The thiamine biosynthesis protein of the diatom Thalassionema offers a binder a small and chemically mixed surface. At the site studied here, an exposed strand alternates lysines with greasy side chains, and a neighbouring helix contributes a glutamate and a tyrosine. A binder has to cover the greasy patches without burying the lysines' charges unpaired, and has to place any acid of its own where it meets a lysine and not the glutamate. The binder is a nanobody, a single antibody domain that reaches its target mainly through three loops, the CDRs. Every structure and every verdict on binding below is computed from predicted models; none has been measured.

Target sequence: MNKTFSLNGKKFLIKKNVTLKEIINYFDYQKTLSIVEYNNLISNSDKWQNIEINLNDKIEIISIVGGG

Starting nanobody: DVQLVESGGGLVQAGGSLRVSCAASGRTSSIYAMGWFRQAPGKEREFVAAIDWSDGDTYYADSVKGRFTISRDSAKNTVYLQMNSLKPEDTAVYYCAAATRFFIGLDGIIYGLDYWGQGTQVTVSS

Computed backbone of the complex, before any changes:
Amino acid sequence: MNKTFSLNGKKFLIKKNVTLKEIINYFDYQKTLSIVEYNNLISNSDKWQNIEINLNDKIEIISIVGGG
Amino acid sequence: DVQLVESGGGLVQAGGSLRVSCAASGRTSSIYAMGWFRQAPGKEREFVAAIDWSDGDTYYADSVKGRFTISRDSAKNTVYLQMNSLKPEDTAVYYCAAATRFFIGLDGIIYGLDYWGQGTQVTVSS
Repeated sequence: MNKTFSLNGKKFLIKKNVTLKEIINYFDYQKTLSIVEYNNLISNSDKWQNIEINLNDKIEIISIVGGG
Repeated sequence: DVQLVESGGGLVQAGGSLRVSCAASGRTSSIYAMGWFRQAPGKEREFVAAIDWSDGDTYYADSVKGRFTISRDSAKNTVYLQMNSLKPEDTAVYYCAAATRFFIGLDGIIYGLDYWGQGTQVTVSS
């Protein structure tokens, strides 16, 4: 079944089921320097592999730029 | 860049049919998928149907399955949405979208819907 989600306000179409971990890893967001909100809730990295993306899911990835 | 122009919207009675079209121009060789979303007043834009440009596979929201058919004419870079058995709940602005970016990595393909048309109004009267 085809699904759509938004990532940082942009819409995407999925041909196959994907997990939140797969989305984050594919877009190469900084794993230790980013906060991930899944449907308006902060989601820790240990949960990402068990979250399958569903229709109209909203993902926000907020980069935390570390100082030198 | 890709430009999308919708046409074919209008007023139709409940139970009737309407076909909307979306013609793509510009860098159309970059299109991986096209589809339709709709937005009723006060609601978020919602998915209606999509067609994969490479293999022709079609996808539908549950609310339109069996009533709507998406098809394409690849020679004209045009996608069609045939809407049958229309209901007042189908009243919305219908937006064409095109995916010109794809992301491969894991076991899937994800298409970014980067280009949108201006929309065509479909109104279904009871």

Residues are numbered sequentially along each chain. In the starting model, the third loop (CDR3) lies along the target strand. The backbones of the binder's Ile109, Tyr111 and Leu113 pair with those of the target's Lys15, Leu13 and Lys11, while the side chain of Ile110 sits against Phe5 and Phe12. From CDR2, Asp52 and Asp55 form salt bridges with Lys15. The framework residues Phe37 and Phe47 rest on Thr4, and Phe47 also reaches Leu13. This design is the first template.

The first step makes one edit, Arg101 to Gln, near the start of CDR3. The arginine has no lasting contact with the target. The Arg101 to Gln variant of the binder is predicted to gain affinity, by a plain margin, and becomes the template. Gln101 brushes Lys10 of the target, while the backbone hydrogen bond from the binder's Asp107 to Lys16 disappears. A likely reason is charge: a neutral side chain suits a lysine-rich surface better than a positive one.

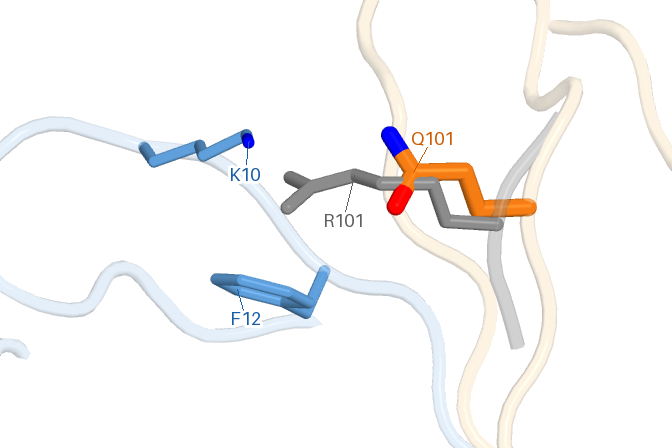
The edit Arg101 to Gln near the target's Lys10 and Phe12, with the old side chain in gray, the new one in orange and target residues in blue. Throughout, dashed lines are the polar contacts of just the one model drawn; only those that persist from model to model count as bonds in the text.

The next step pairs Leu106 to Phe with Tyr111 to Lys, both in CDR3. Leu106 grazes the target's Glu22; Tyr111 lies on Leu13 and pairs with it backbone to backbone. Under Leu106 to Phe and Tyr111 to Lys, predicted affinity for the target goes down by a large margin, and the template stays. The model gives no trustworthy placement for the pair, so there are no new contacts to read. Lys111 would bring a positive charge to a strand already rich in lysine, which may contribute, though the two edits are not separated.

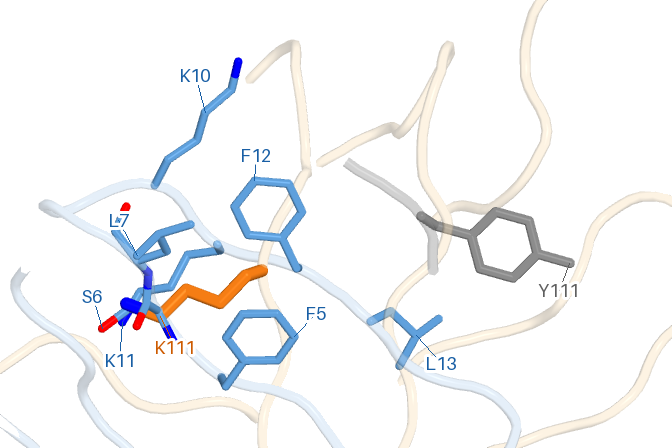
The edit Tyr111 to Lys, laid onto the template's pose, beside the target's Lys10, Lys11, Phe12 and Leu13.

Two loops change together in the following step: Tyr59 to Phe in CDR2 and Gly108 to Arg in CDR3. Tyr59 rests on the target's Asn2 and Lys15, and Gly108 lightly meets Lys16. Carrying Tyr59 to Phe and Gly108 to Arg, the binder is probably a much weaker one than the template, which is kept. No reliable interface is modelled. The more suspect edit is the arginine, which sets a bulky positive side chain where a glycine had met a lysine, but the step cannot prove it.

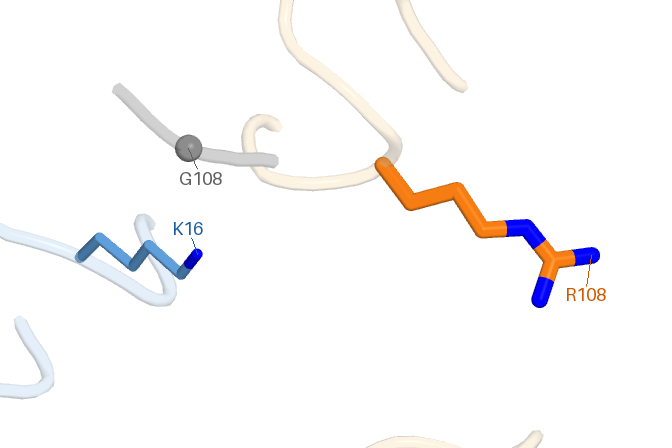
The edit Gly108 to Arg, laid onto the template's pose, beside the target's Lys16.

Three edits come next: Asp52 to Glu and Asp55 to Tyr in CDR2, and Tyr111 to Asp in CDR3. Both aspartates hold salt bridges to the target's Lys15, and Tyr111 covers Leu13. The Asp52 to Glu, Asp55 to Tyr and Tyr111 to Asp variant of the binder is predicted to lose affinity heavily, leaving the template unchanged. Its docking is too uncertain to supply contacts. Glu52 keeps its negative charge, whereas Tyr55 gives one up and Asp111 swaps a large aromatic surface for a small charged one; either of these last two could be costly.

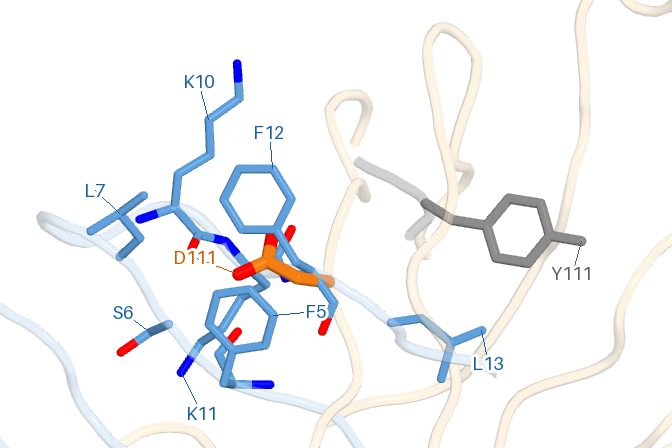
The edit Tyr111 to Asp, laid onto the template's pose, beside the target's Lys10, Lys11, Phe12 and Leu13.

A single edit follows, Ile109 to Glu in CDR3. Ile109 pairs with the backbone of the target's Lys15 and lies against its side chain. Under Ile109 to Glu, predicted affinity for the target drops far below that of the template, which stands. The model does not settle on a binding arrangement. An acid near a lysine might look attractive, so opposite charge alone is evidently not enough here; the loss of a greasy side chain is a possible cause.

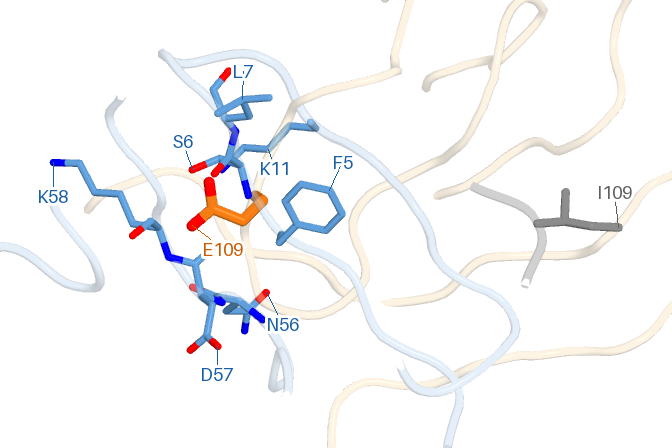
The edit Ile109 to Glu, laid onto the template's pose, beside the target's Phe5, Lys11 and neighbouring residues.

Position 109 returns in the next step as Ile109 to Val, joined by Ile104 to Lys, also in CDR3. Ile104 makes a backbone hydrogen bond to the target's Tyr26; Ile109 has the Lys15 contacts just described. Carrying Ile104 to Lys and Ile109 to Val, the binder is probably a stronger one than the template, by a plain margin, and it takes over that role. Lys104 has no steady contact, while Val109 now pairs with and lies against both Lys15 and Lys16. Nearby, Tyr59 hydrogen-bonds to Lys15, the backbone of Gly108 bonds to Glu22, and Ile110 reaches Ile14, though Ala50 leaves Leu13. Valine keeps the greasy character of isoleucine in a smaller form, which may help the loop settle, but the edits' shares are unknown.

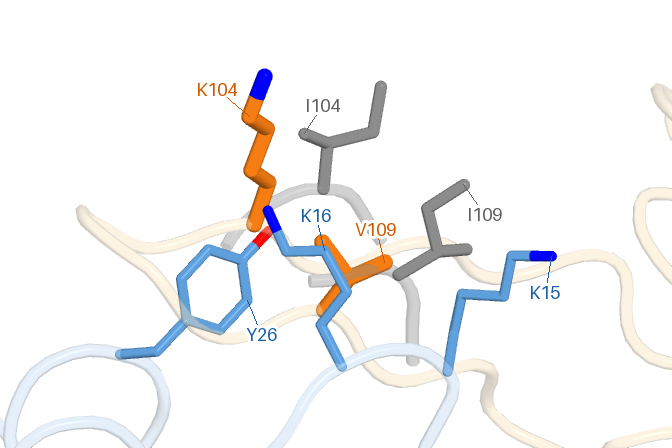
The edits Ile109 to Val and Ile104 to Lys beside the target's Lys15, Lys16 and Tyr26.

Three CDR3 edits are then made at once: Leu106 to Asp, Ile110 to Val and Tyr111 to Ile. Leu106 grazes Glu22, Ile110 fills a pocket formed by the target's Phe5, Phe12, Ile14, Val18 and Phe27, and Tyr111 covers Leu13 and Lys15. The Leu106 to Asp, Ile110 to Val and Tyr111 to Ile variant of the binder is predicted to lose affinity by a wide margin, so the template remains. No dependable contacts can be listed. Asp106 would face a glutamate of like charge, one plausible cost among three changes.

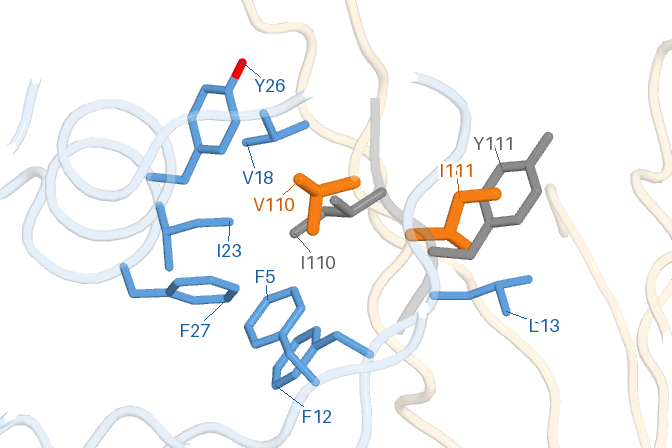
The edits Ile110 to Val and Tyr111 to Ile beside the target's Phe5, Phe12, Leu13 and Val18.

The next step keeps Ile110 to Val and Tyr111 to Ile, leaves Leu106 alone, and adds Gly112 to Pro. Gly112 makes only light contact with the target's Lys11 and Phe12. Under Ile110 to Val, Tyr111 to Ile and Gly112 to Pro, predicted affinity for the target goes down steeply, and the template is retained. The pose is again unreliable. Proline stiffens a backbone, which may or may not suit this loop, and the contacts do not say which edit matters.

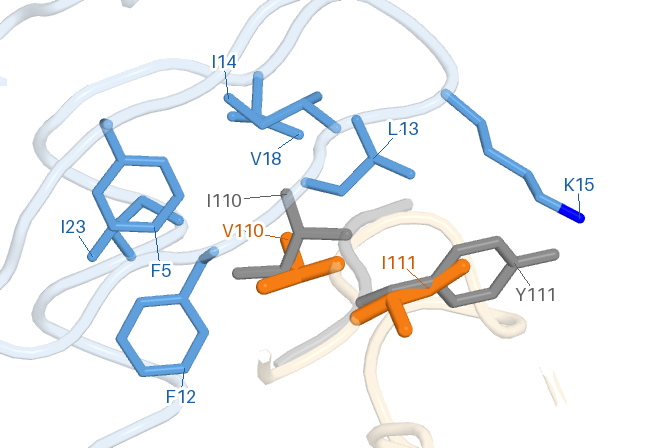
The edits Ile110 to Val and Tyr111 to Ile beside the target's Phe5, Phe12, Leu13 and Lys15.

Leu106 to Asp and Tyr111 to Ile are now tried as a pair, with Ile110 and Gly112 as in the template. Leu106 still grazes Glu22, and Tyr111 still spans Leu13 and Lys15. Carrying Leu106 to Asp and Tyr111 to Ile, the binder is probably far weaker than the template, which is not replaced. There is no credible interface to inspect. Since Ile110 is intact here, its trimming to valine cannot be the only problem in the earlier trio containing these same two edits.

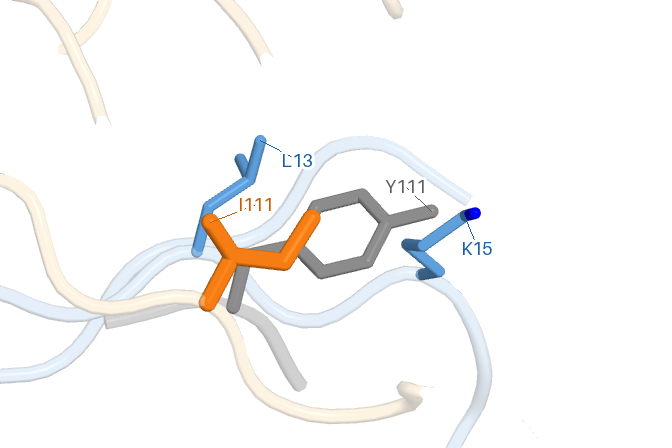
The edit Tyr111 to Ile beside the target's Leu13 and Lys15.

Tyr111 to Ile then stands alone. The tyrosine's contacts with Leu13 and Lys15 are unchanged. The Tyr111 to Ile variant of the binder is predicted to lose affinity to a large degree, and the template holds. No firm pose emerges, but this step isolates the edit: in this loop, isoleucine by itself does not replace tyrosine. It is smaller and lacks the ring, which may leave the lysine and leucine less well covered.

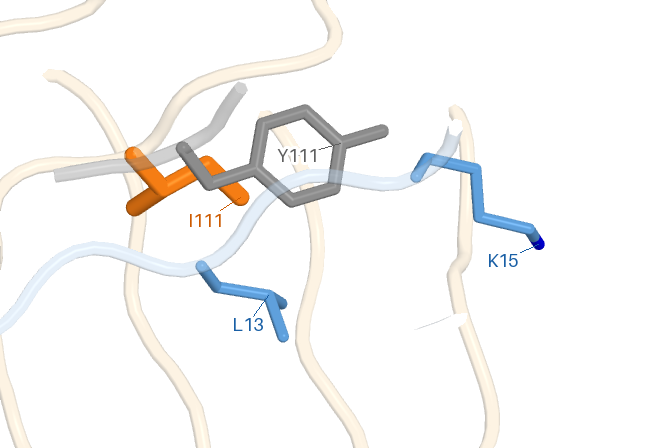
The single edit Tyr111 to Ile beside the target's Leu13 and Lys15.

Another trio follows: Asp57 to Ile in CDR2, with Leu106 to Phe and Gly108 to Lys in CDR3. Asp57 forms a salt bridge with the target's Lys15, Leu106 grazes Glu22, and the backbone of Gly108 bonds to Glu22. Under Asp57 to Ile, Leu106 to Phe and Gly108 to Lys, predicted affinity for the target goes down greatly; the template carries on. Here contacts can be read. Ile57 and Lys108 have no steady ones, and Phe106 merely grazes Glu22. Tyr59 loses its bond to Lys15, Val109 its pairing with Lys16, and Ile110 its contact with Val18. Losing an acid that pairs with a lysine is a likely part of the cost.

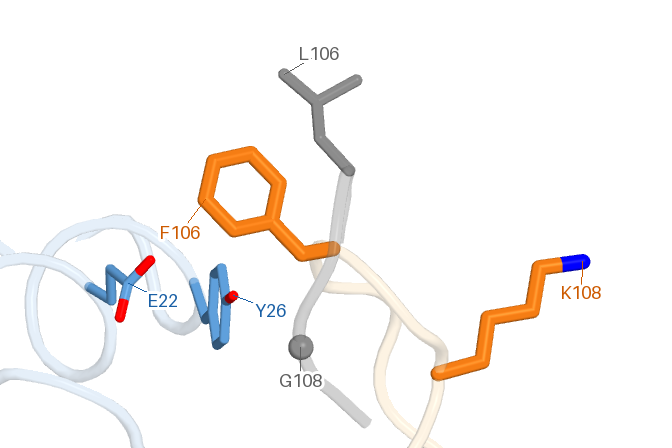
The edits Gly108 to Lys and Leu106 to Phe beside the target's Glu22 and Tyr26, with the old binder laid onto the new pose.

The next step combines Leu106 to Asp, Tyr111 to Ile and Gly112 to Pro, leaving Ile110 in place. The old residues touch Glu22, Leu13 with Lys15, and Lys11 with Phe12, respectively. Carrying Leu106 to Asp, Tyr111 to Ile and Gly112 to Pro, the binder is probably a stronger one than the template, plainly so, and becomes the new template. Asp106 makes a backbone hydrogen bond to Glu22 despite the like charges. Ile111 keeps its backbone pairing and lies on Met1, Leu13 and Lys15; Pro112 rests on Phe12. Ala33 and Phe37 gain contacts with Met1 and Leu13, and the backbone of Arg45 bonds to Lys11, while Asp55 and Tyr59 lose their bonds to Lys15 and Phe103 leaves Phe12. The first two edits without proline fared far worse, so Pro112 makes the difference in their company, perhaps by stiffening the loop.

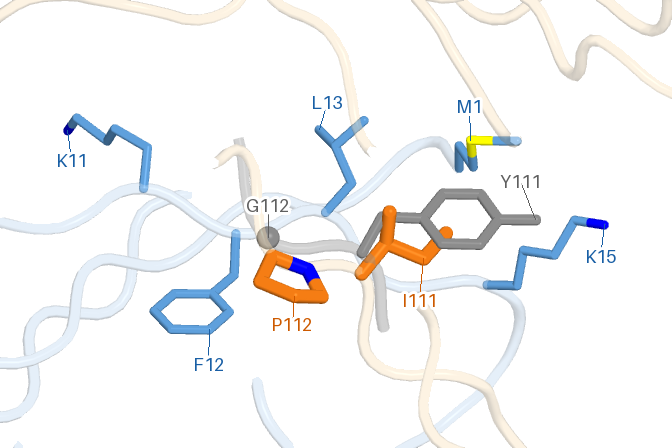
The edits Tyr111 to Ile and Gly112 to Pro beside the target's Met1, Phe12, Leu13 and Lys15.

On this template, Ile110 to Val is tested alone. Ile110 touches the target's Phe5, Phe12, Val18 and Ile23. The Ile110 to Val variant of the binder is predicted to keep its affinity, and the template stays. Val110 retains all these contacts except Phe12, consistent with a slightly smaller greasy side chain. The comparison also informs an earlier step: this variant differs from the failed trio of Val110, Ile111 and Pro112 only by Asp106, so Asp106 appears to matter in that setting.

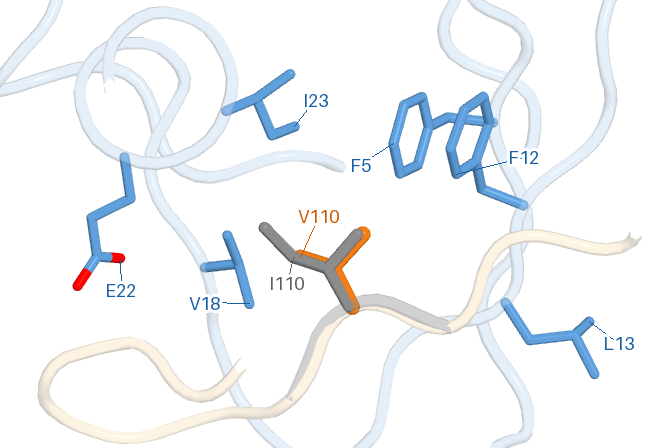
The edit Ile110 to Val beside the target's Phe5, Phe12, Val18 and Ile23.

Ile111 to Val follows. Ile111 lies on the target's Met1, Leu13 and Lys15 and pairs with the backbone of Leu13. Under Ile111 to Val, predicted affinity for the target holds steady, and the template is not changed. Val111 keeps the pairing and the leucine contact but no longer touches Met1 or Lys15. Tyr32 now meets Met1, and Asp55 regains its salt bridge with Lys15, which may offset the smaller side chain.

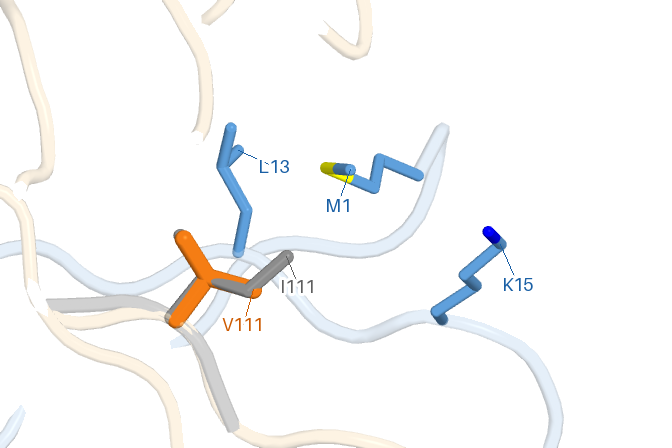
The edit Ile111 to Val beside the target's Met1, Leu13 and Lys15.

Two edits at opposite ends of CDR3 come together next: Phe103 to Ile and Leu113 to Arg. Phe103 lies on the target's Tyr26, and Leu113 pairs with the backbone of Lys11 while covering Lys11 and Leu13. Carrying Phe103 to Ile and Leu113 to Arg, the binder is probably much weaker than the template, which is kept. The modelled placement is not secure enough to yield contacts. Arg113 would put a positive charge beside Lys11, a likely but unisolated cause.

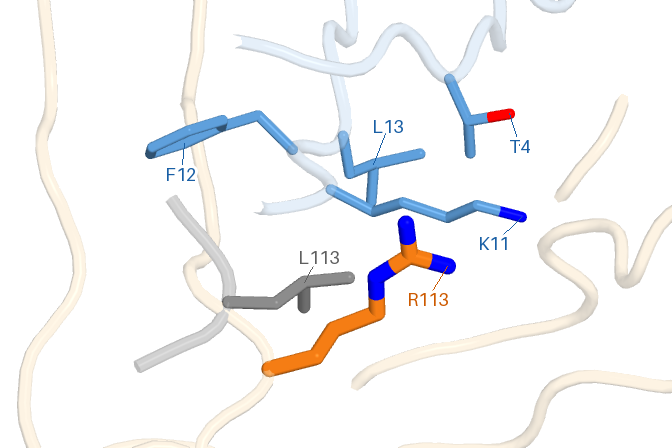
The edit Leu113 to Arg beside the target's Thr4, Lys11, Phe12 and Leu13.

The following step joins Val109 to Trp with Ile111 to Ser. Val109 pairs with and lies against Lys15; Ile111 has its contacts with Met1, Leu13 and Lys15. The Val109 to Trp and Ile111 to Ser variant of the binder is predicted to lose affinity by a large margin, and the template stands. Trp109 keeps the contacts of valine, but Ser111 retains only its backbone pairing. Ala33 leaves Met1, and Phe37 and Phe47 leave Leu13, although Asp55 regains its salt bridge with Lys15 and Asp106 lies against Glu22. A small polar serine covers greasy residues poorly, which fits the lost packing, though tryptophan's bulk may also contribute.

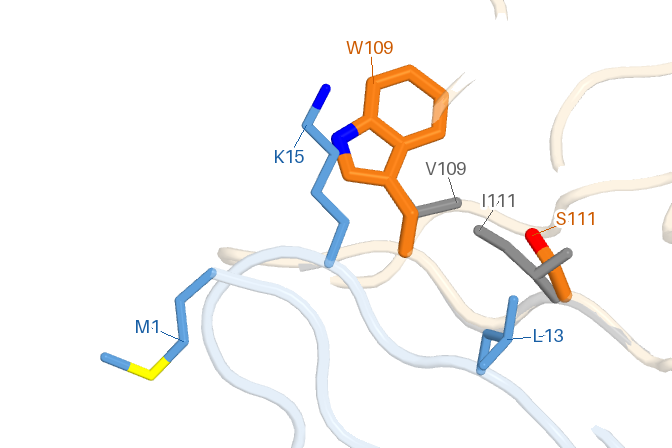
The edits Val109 to Trp and Ile111 to Ser beside the target's Met1, Leu13 and Lys15.

The last step turns to CDR1 with Ala33 to Val. Ala33 lies against the target's Met1. Under Ala33 to Val, predicted affinity for the target holds steady, and the template is left as it was. Val33 makes the same contact, so the added bulk seems to bring nothing new.

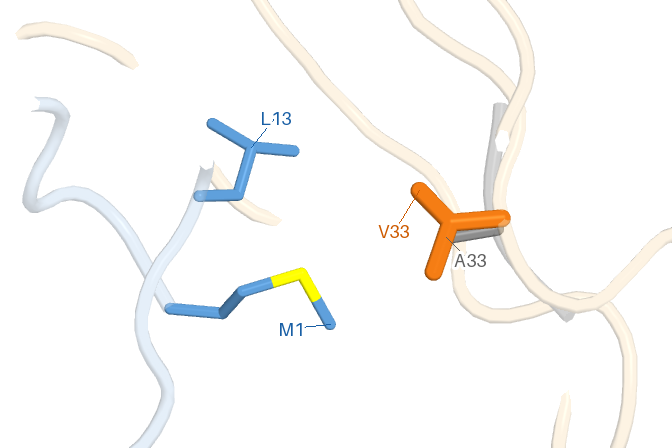
The edit Ala33 to Val beside the target's Met1 and Leu13.

The best design overall is therefore the template formed when Asp106, Ile111 and Pro112 came together, which also carries Gln101, Lys104 and Val109. It is predicted to bind far more strongly than the starting nanobody, though confidence in its modelled interface is only moderate.

Final nanobody: DVQLVESGGGLVQAGGSLRVSCAASGRTSSIYAMGWFRQAPGKEREFVAAIDWSDGDTYYADSVKGRFTISRDSAKNTVYLQMNSLKPEDTAVYYCAAATQFFKGDDGVIIPLDYWGQGTQVTVSS

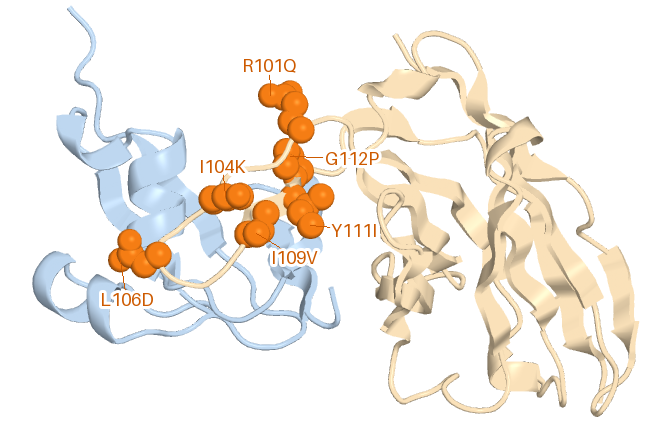
The whole final complex, with the target in pale blue, the binder in pale orange and the side chains that differ from the start as orange spheres.

What this target wants, as far as the predictions show, is a CDR3 that runs along its strand and keeps a greasy face. Positions 109, 111 and 113 carry the backbone pairing with Lys15, Leu13 and Lys11. The predictions favor valine at 109, where glutamate alone fails badly. At 111 they favor isoleucine or valine once Asp106 and Pro112 are present; in the earlier loop tyrosine serves and isoleucine alone does not, while lysine, aspartate and serine appear only in failed combinations. Leucine at 113 is the safer choice, as arginine was tried only alongside another edit. Position 110 needs a greasy side chain for the pocket around Phe5 and Ile23, and isoleucine and valine serve equally in the final loop.

Around this core, acids in CDR2, chiefly Asp52 in the final model, suit Lys15, and a small residue at 33 is enough to meet Met1. Glycine at 108 is best left alone, since both positively charged replacements sit in failed combinations. The broader caution is to avoid adding positive charge beside the lysines, and to judge edits in CDR3 together, because the same isoleucine at 111 is predicted to hurt or to help depending on its neighbours.